The starting design was a 64-residue helical minibinder, modelled against an acid phosphatase from Saprolegniaceae. None of the binders described here was made or assayed, and their structures and binding effects are all computed.

Target sequence: MAEVAAPSTSVVFICTSNTCRSPMAEAWARQWITECHPRASHITVSSMALSDAYEPPGSAASPHAVSAMQRRGMDLTRHRSRLVNEALVKQADILVCVTARHERLLRDQFPHIDVPIHVFAQDVPDPWHRDLAAYEACAAQLHKQLQVLLPSLHV

Starting binder: MAFLDRFPSPAERREIFYEFIRAYRDYRSQGNPDFLRLFRELGATDEEAAEMLRRIEKAFEERQ

Backbone model:
């Protein structure tokens, strides 16, 4: 592996608790990287929670998120949530927020942030307290919007 | 007074709060009554349960 010295571009997806929207976005983005090989092979993706108010760090992806993505051939069973902090935010090359409000809250929490922040063209509704159908709709919306967002990052 | 004041450790208060948040989410998404059972199991008075429910509902309203 020659990549010991080769740099990569870290793209990090942000949602509230990192158990629903951002793990699903991460999985879609990882699939997109595979499909765009070798052009996207320098990109790594991960995801983080903006808040620990609702679920503790280290939380598994929501069962409905696991089910929705499993039907699409992606395995979220090993996902564990991570809470944002200044060090992790600064290590990212690009941050991607699931809604405009998340971007506002992220900038308020880290006012000296200089990492580029992107937001989906349409806010992604929160499926967290909803049924499987809501998670399925969320997964589909994330997929559609990522087809536009990921190429637009020009990485 | 406040239900979580029963638990002296901040870490324990957070853990109990997370347990109720998760149960309420499941109640909202599936109609599962496990949420009410938690109040009974922890010996909440009616006033404590009402207070905790208001706190949980506010958290759900504020979530994005």
């Amino acid at each position: 592996m020659a990549e010991v010295a080769a740099p990569s571009t870290s793209v990090v997806f942000i949602c509230t608790s990192n158990t629903c929207r951002s793990p699903m976005a991460e999985a879609w983005a990882r699939q997109w990287i595979t499909e765009c090989h070798p052009r996207a092979s320098h990109i790594t993706v991960s995801s983080m929670a903006l808040s620990d108010a609702y679920e503790p760090p280290g939380s598994a992806a929501s069962p409905h998120a696991v089910s929705a993505m499993q039907r699409r051939g992606m395995d979220l069973t090993r996902h564990r949530s991570r809470l944002v902090n200044e060090a992790l935010v600064k290590q990212a090359d690009i941050l991607v927020c699931v809604t405009a409000r998340h971007e506002r809250l992220l900038r308020d929490q880290f006012p000296h942030i200089d990492v580029p922040i992107h937001v989906f063209a349409q806010d992604v509704p929160d499926p967290w307290h909803r049924d499987l159908a809501a998670y399925e709709a969320c997964a589909a919306q994330l997929h559609k919007q990522l087809q536009v967002l990921l190429p637009s990052l020009h990485v | 007074m406040a239900f979580l004041d029963r638990f002296p450790s901040p870490a324990e208060r957070r853990e109990i709060f997370y347990e109720f948040i998760r149960a309420y989410r499941d109640y909202r998404s599936q109609g599962n009554p496990d949420f009410l059972r938690l109040f009974r199991e922890l010996g909440a008075t009616d006033e404590e349960a009402a207070e905790m429910l208001r706190r949980i509902e506010k958290a759900f309203e504020e979530r994005q």

The binder sat on a site formed mostly by loops. From its first helix, Y18 packed against target Y54, E55 and P56 and hydrogen-bonded to the backbone of target D52, while I21 lay against target Y54 and W128. Binder R25 formed a salt bridge with target E55, and binder R28 and S29 met target H129 and R130, respectively.

From the third helix, F60 rested on target W128 and H129. In the binder's tail, R63 lay among target T16, Y54 and W128, hydrogen-bonded to target S17 and paired with target D126. Each variant below was made from the parent sequence, meaning the best design up to that point, and compared with it.

## Variant 1: Y18M, R25N, A59L, R63V

The model suggested that Y18M, R25N, A59L and R63V together left affinity far lower than before. No reliable pose emerged. The substitutions removed the ring lying across target Y54, E55 and P56 and both arginines that paired with target E55 and D126. Those losses plausibly mattered, although their shares could not be separated.

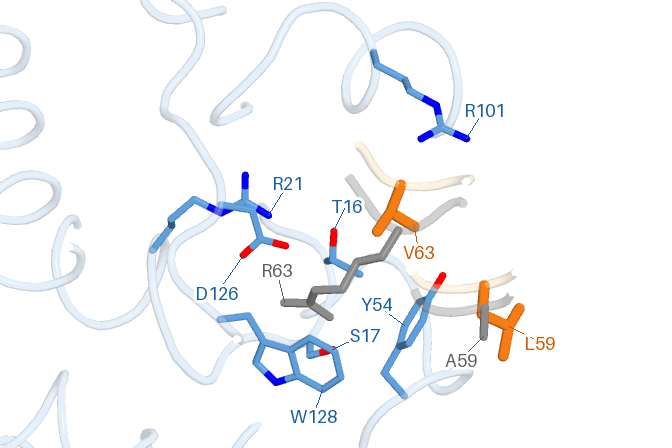
R63V and A59L overlaid on the parent pose near target S17, Y54, D126 and W128, with old side chains gray, new ones orange and target residues blue. The close-ups each come from a single predicted structure, whose polar contacts are dashed; a bond that most other predictions lack is treated as absent in the text.

## Variant 2: R28H, Q64R

Swapped into the parent sequence, R28H and Q64R impaired predicted binding. The placement of the binder became uncertain. Binder R28 had hydrogen-bonded to target H129, and Q64 had packed on target R101 while its backbone bonded to target R21. Another arginine beside those two may have been repelled, but neither substitution was tried alone.

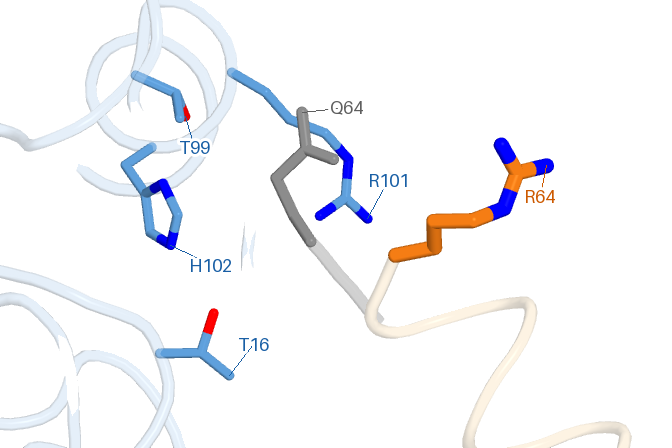
Q64R near target T16, R101 and H102.

## Variant 3: S29R, E62R

The variant carrying S29R and E62R gave a large predicted loss of affinity, with no dependable pose. Binder S29 had touched target R130, and the backbone of binder E62 had bonded to target R101. Both substitutions therefore put positive charge near a target arginine, a possible source of repulsion.

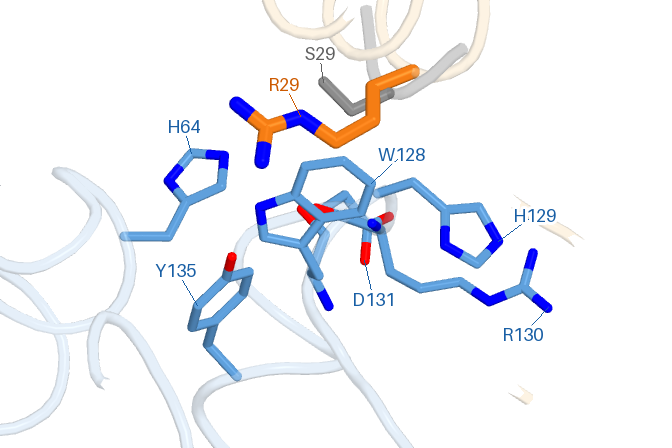
S29R overlaid on the parent pose near target H64, H129 and R130.

## Variant 4: A59K, R63H

For A59K with R63H, the computed result was tighter binding. Binder K59 packed on target Y54, where alanine had offered a backbone hydrogen bond. Binder H63 kept the arginine's packing on target T16, Y54 and W128 and hydrogen-bonded to target S17 and D126. It gave up the salt bridge and a backbone bond to target Y54, but also ended a close approach of like charges with target R21.

A compact, largely neutral ring may suit a pocket bordered by both charges, though K59 could share the credit. Elsewhere, binder S29 gained contacts with target H64 and H129, and binder E62 hydrogen-bonded to target Y54. This variant became the parent sequence.

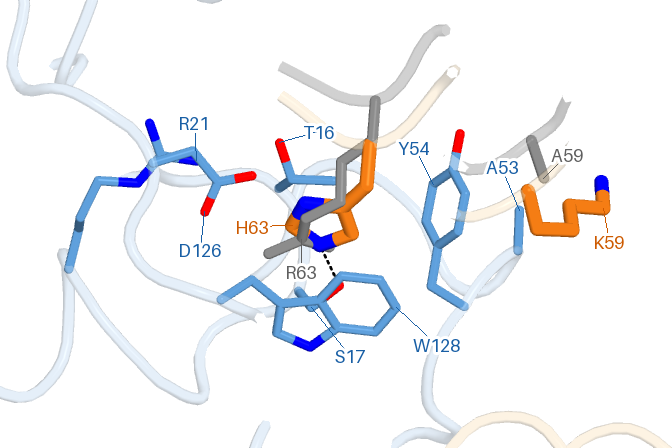
R63H and A59K near target T16, S17, R21, Y54, D126 and W128.

## Variant 5: R28L

When R28L was introduced, the model showed tighter binding. Leucine still packed on target H129, although the arginine's hydrogen bond to it disappeared, as did the bond from binder E62 to target Y54. Nonpolar contact with the histidine ring apparently sufficed, perhaps because leucine is less flexible and easier to remove from water. R28L was carried forward.

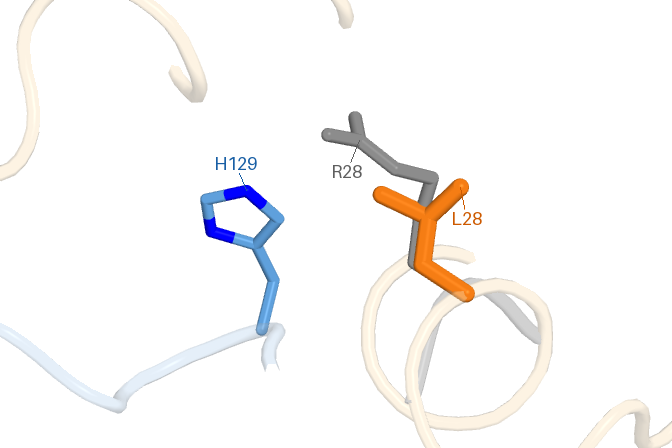
R28L beside target H129.

## Variant 6: L38A

The model suggested that L38A lowered affinity. Neither residue at this position in the binder's second helix made steady contact with the target, yet binder Q30 lost the packing it had by then acquired on target H64. The effect was presumably indirect, with leucine helping to hold the binder's helices in place.

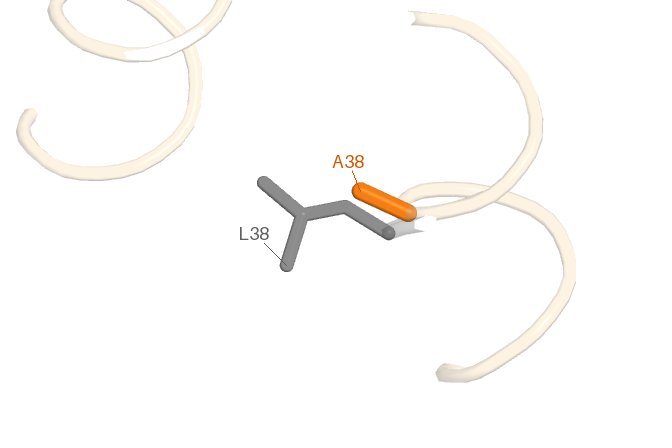
L38A, with no target residue close enough to draw.

## Variant 7: Y18L, Q30F, F60T, H63S

Placed in the parent sequence, Y18L, Q30F, F60T and H63S severely impaired predicted binding. The model could not settle on a pose. Three rings that had packed around target Y54 and W128 gave way to smaller side chains, while a bulky one replaced the glutamine beside target H64. Lost packing was a likely cause, but no single substitution could be blamed.

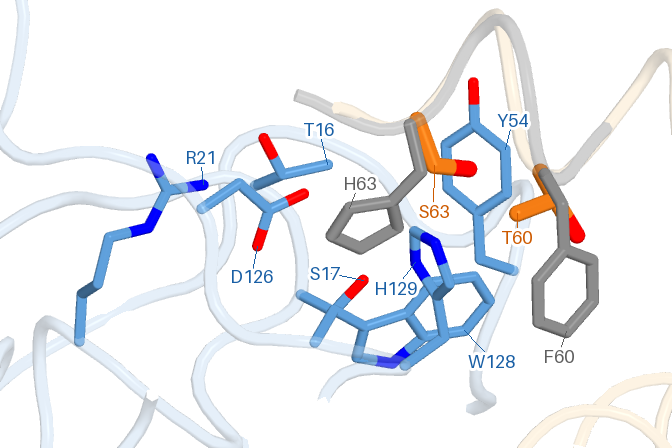
H63S and F60T overlaid on the parent pose near target S17, Y54, D126, W128 and H129.

## Variant 8: Y18R, R25Y, K59H, Q64K

Combining Y18R, R25Y, K59H and Q64K led to a steep predicted loss of affinity and no trustworthy pose. Binder R25 had bridged to target E55 and hydrogen-bonded to target S62, and tyrosine could not supply its charge. Two residues packing on target Y54 were also replaced, and a lysine arrived near target R21 and R101. Any of these could have contributed.

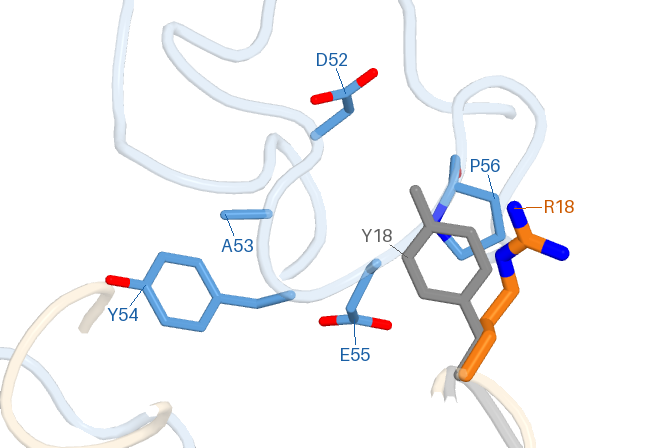
Y18R overlaid on the parent pose near target D52, Y54, E55 and P56.

## Variant 9: R55Y

Computed binding for R55Y was essentially unaltered. This position in the binder's third helix had no lasting contact with the target as either arginine or tyrosine, which probably explained its tolerance. The parent sequence kept R55.

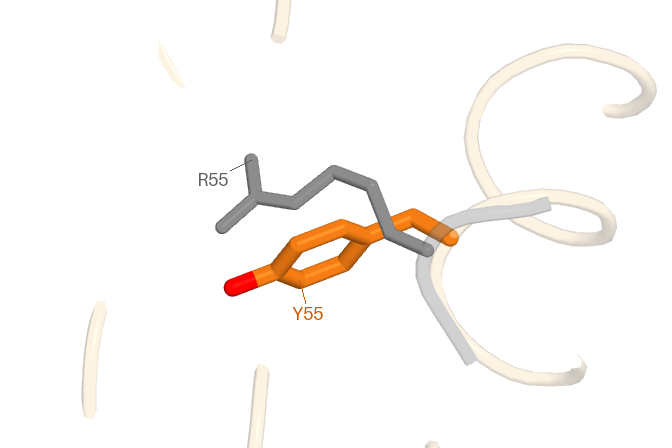
R55Y, with no target residue within drawing range.

## Variant 10: E15Q

With E15Q introduced, predicted binding held about steady. Neither side chain engaged the target consistently, and removing this negative charge from the binder's first helix seemed to matter little. The substitution was not adopted from this variant.

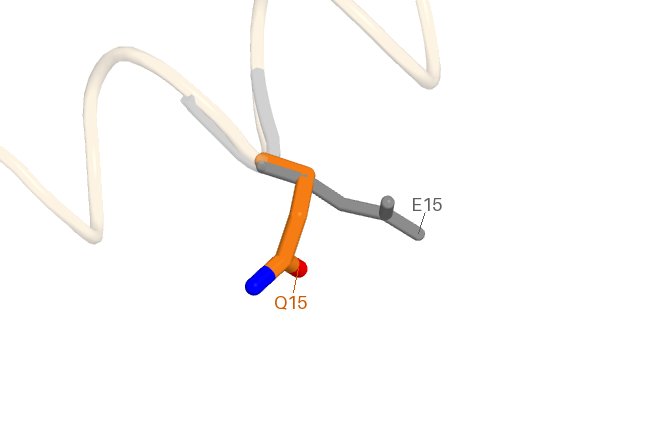
E15Q, with no target residue near enough to show.

## Variant 11: R22I

The model suggested that R22I left affinity much lower than before. Binder R22 had only grazed target P56, yet the variant had no reliable pose, so the contacts did not explain the size of the loss. The arginine's charge may have helped near the acidic target loop carrying D52 and E55.

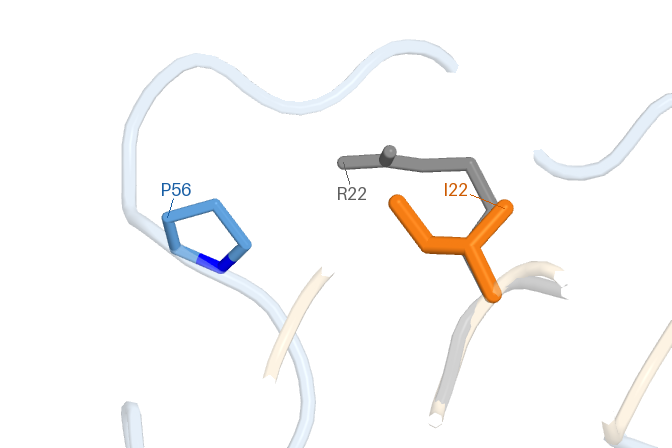
R22I overlaid on the parent pose beside target P56.

## Variant 12: E62Y

Swapped into the parent sequence, E62Y greatly weakened predicted binding and left the pose unresolved. Binder E62 had only brushed target Y54 in this parent, which was too little to account for the result. A bulky ring may have crowded the site, or the negative charge may have been useful.

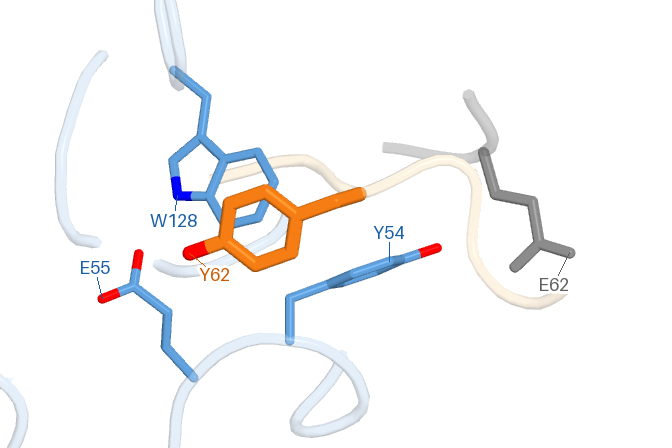
E62Y overlaid on the parent pose near target Y54, E55 and W128.

## Variant 13: F60L

The F60L variant brought a large predicted loss of affinity. Leucine packed on target W128 and H129 just as phenylalanine had, and the backbone of binder Q64 even gained a hydrogen bond to target D126. These contacts did not explain the loss. Touching the same residues evidently need not mean fitting them equally well.

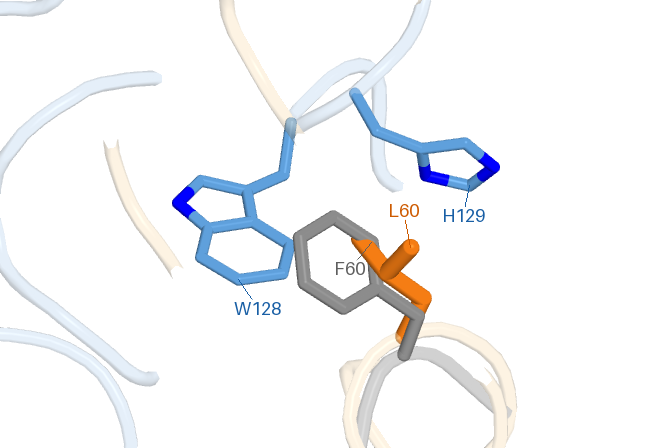
F60L against target W128 and H129.

## Variant 14: H63W

For H63W, computed binding was far weaker, and no convincing pose remained. Histidine had fitted among target T16, Y54 and W128 while bonding to target S17 and D126. Tryptophan's broad double ring, with only one nitrogen, probably could not reproduce that fit and both hydrogen bonds.

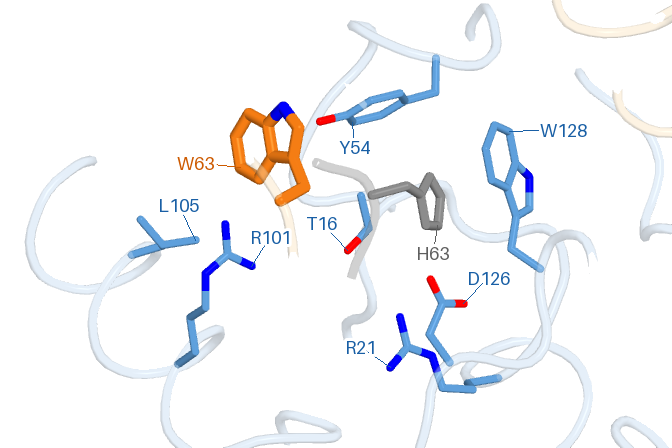
H63W overlaid on the parent pose near target T16, R21, Y54, D126 and W128.

## Variant 15: E15Q, I21L, Q30L, F60I

When E15Q, I21L, Q30L and F60I were introduced, predicted binding tightened. Binder L21 kept the packing on target Y54 and W128, and I60 kept that on target W128 and H129. Binder L30 covered target P63 as well as H64, extending the nonpolar contact, while Q15 stayed off the interface. Hydrogen bonds appeared from binder S29 to the backbone of target R130, from binder E62 to target Y54, and from the binder Q64 backbone to target D126.

E15Q had been neutral alone, so the other three probably mattered more, but none was isolated. The result also showed that position 60 did not strictly need an aromatic ring, at least in this company. All four substitutions entered the parent sequence.

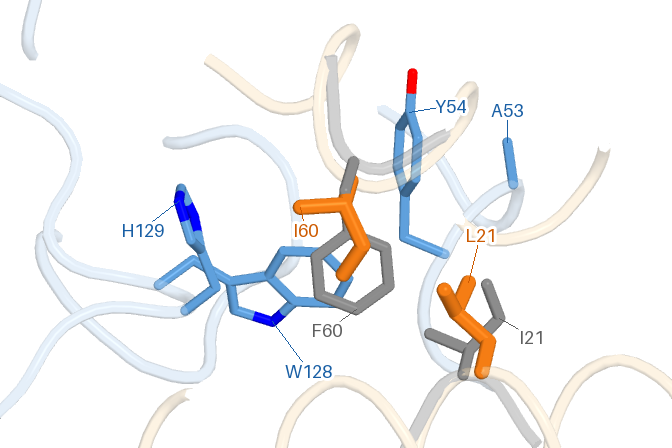
I21L and F60I near target Y54, W128 and H129.

## Variant 16: E19D, L38A

The model suggested that E19D with L38A left affinity far lower, with no secure pose. Neither binder position had been in steady contact with the target. L38A had already been unfavorable alone, and aspartate supports helices less well than glutamate, so a less stable binder fold was a reasonable inference.

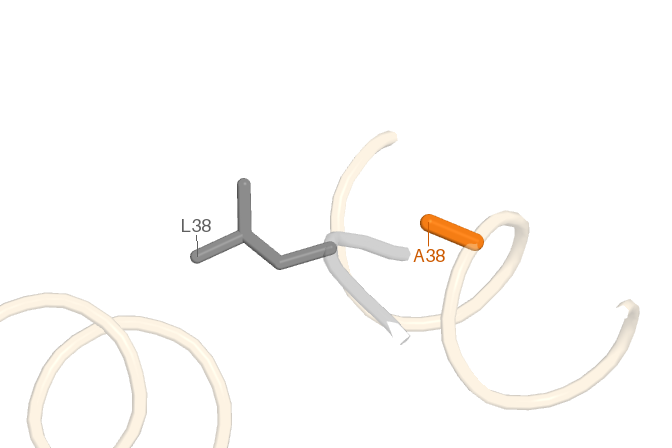
L38A overlaid on the parent pose, with no target residue close enough to draw.

## Variant 17: R14Y, L21Y, S29R, E62A

Placed in the parent sequence, R14Y, L21Y, S29R and E62A sharply impaired predicted binding. The model found no firm placement. The variant removed a salt bridge from binder R14 to target D52 and the glutamate that bonded to target Y54. It also enlarged the side chains facing target W128 and R130. S29R had now appeared in two heavy losses, though never alone.

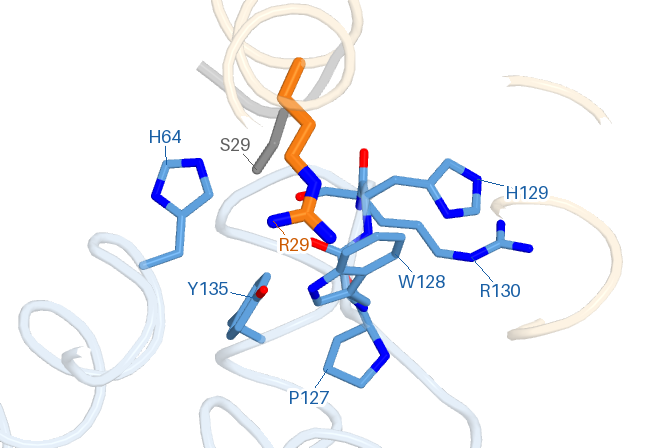
S29R overlaid on the parent pose near target H64, H129 and R130.

## Variant 18: E41K

The E41K variant had about the same predicted affinity as its parent. This position in the binder's second helix made no steady target contact before or after, so even a charge reversal seemed to matter little. E41 was retained.

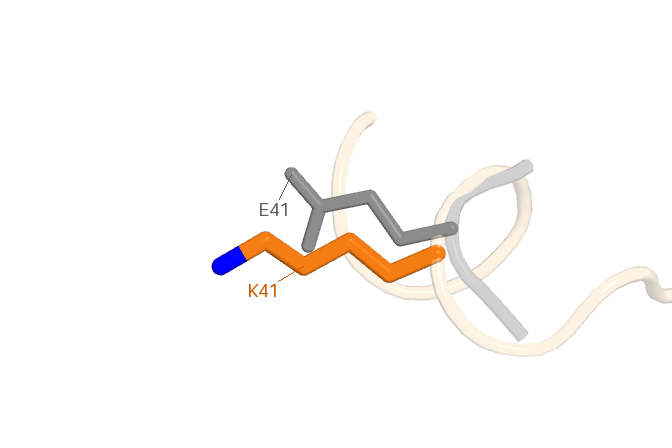
E41K, with no target residue near enough to show.

## The final design

The best design was variant 15, carrying E15Q, I21L, R28L, Q30L, A59K, F60I and R63H. Its predicted binding was far better than that of the starting design, and its interface was modelled with confidence.

Final binder: MAFLDRFPSPAERRQIFYEFLRAYRDYLSLGNPDFLRLFRELGATDEEAAEMLRRIEKKIEEHQ

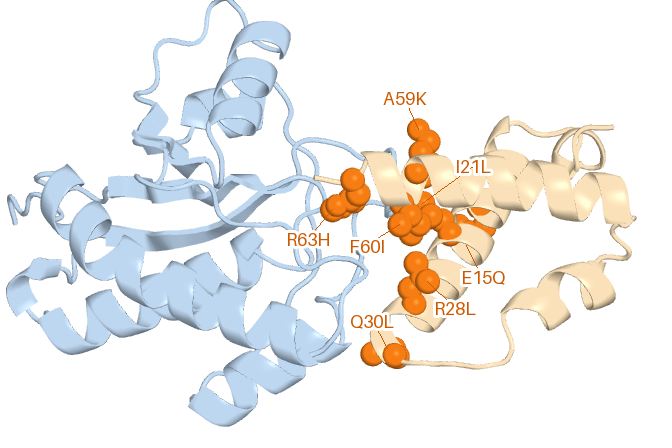
The final complex, with the target pale blue, the binder pale orange and side chains that differ from the start as orange spheres.

The predictions favored close packing around target Y54, W128 and H129, supplied by tyrosine at binder position 18, leucine at 21 and 28, lysine at 59 and isoleucine at 60. Leucine at binder position 30 extended the interface over target P63 and H64. Binder position 63 suited histidine, a compact ring able to bond to target S17 and D126. Around this center, binder R14 paired with target D52, binder R22 and R25 with target E55, and binder E62 hydrogen-bonded to target Y54. A small serine at binder position 29 fitted beside target H129 and R130.

The predictions argued against tryptophan at binder position 63, tyrosine at 62, isoleucine at 22 and a lone change to leucine at 60. They also favored keeping binder L38, despite its lack of target contact. More tentatively, since the evidence came only from combined substitutions, they disfavored replacing binder Y18 or R25 and adding positive charge at binder positions 29, 62 or 64, near the target's own arginines.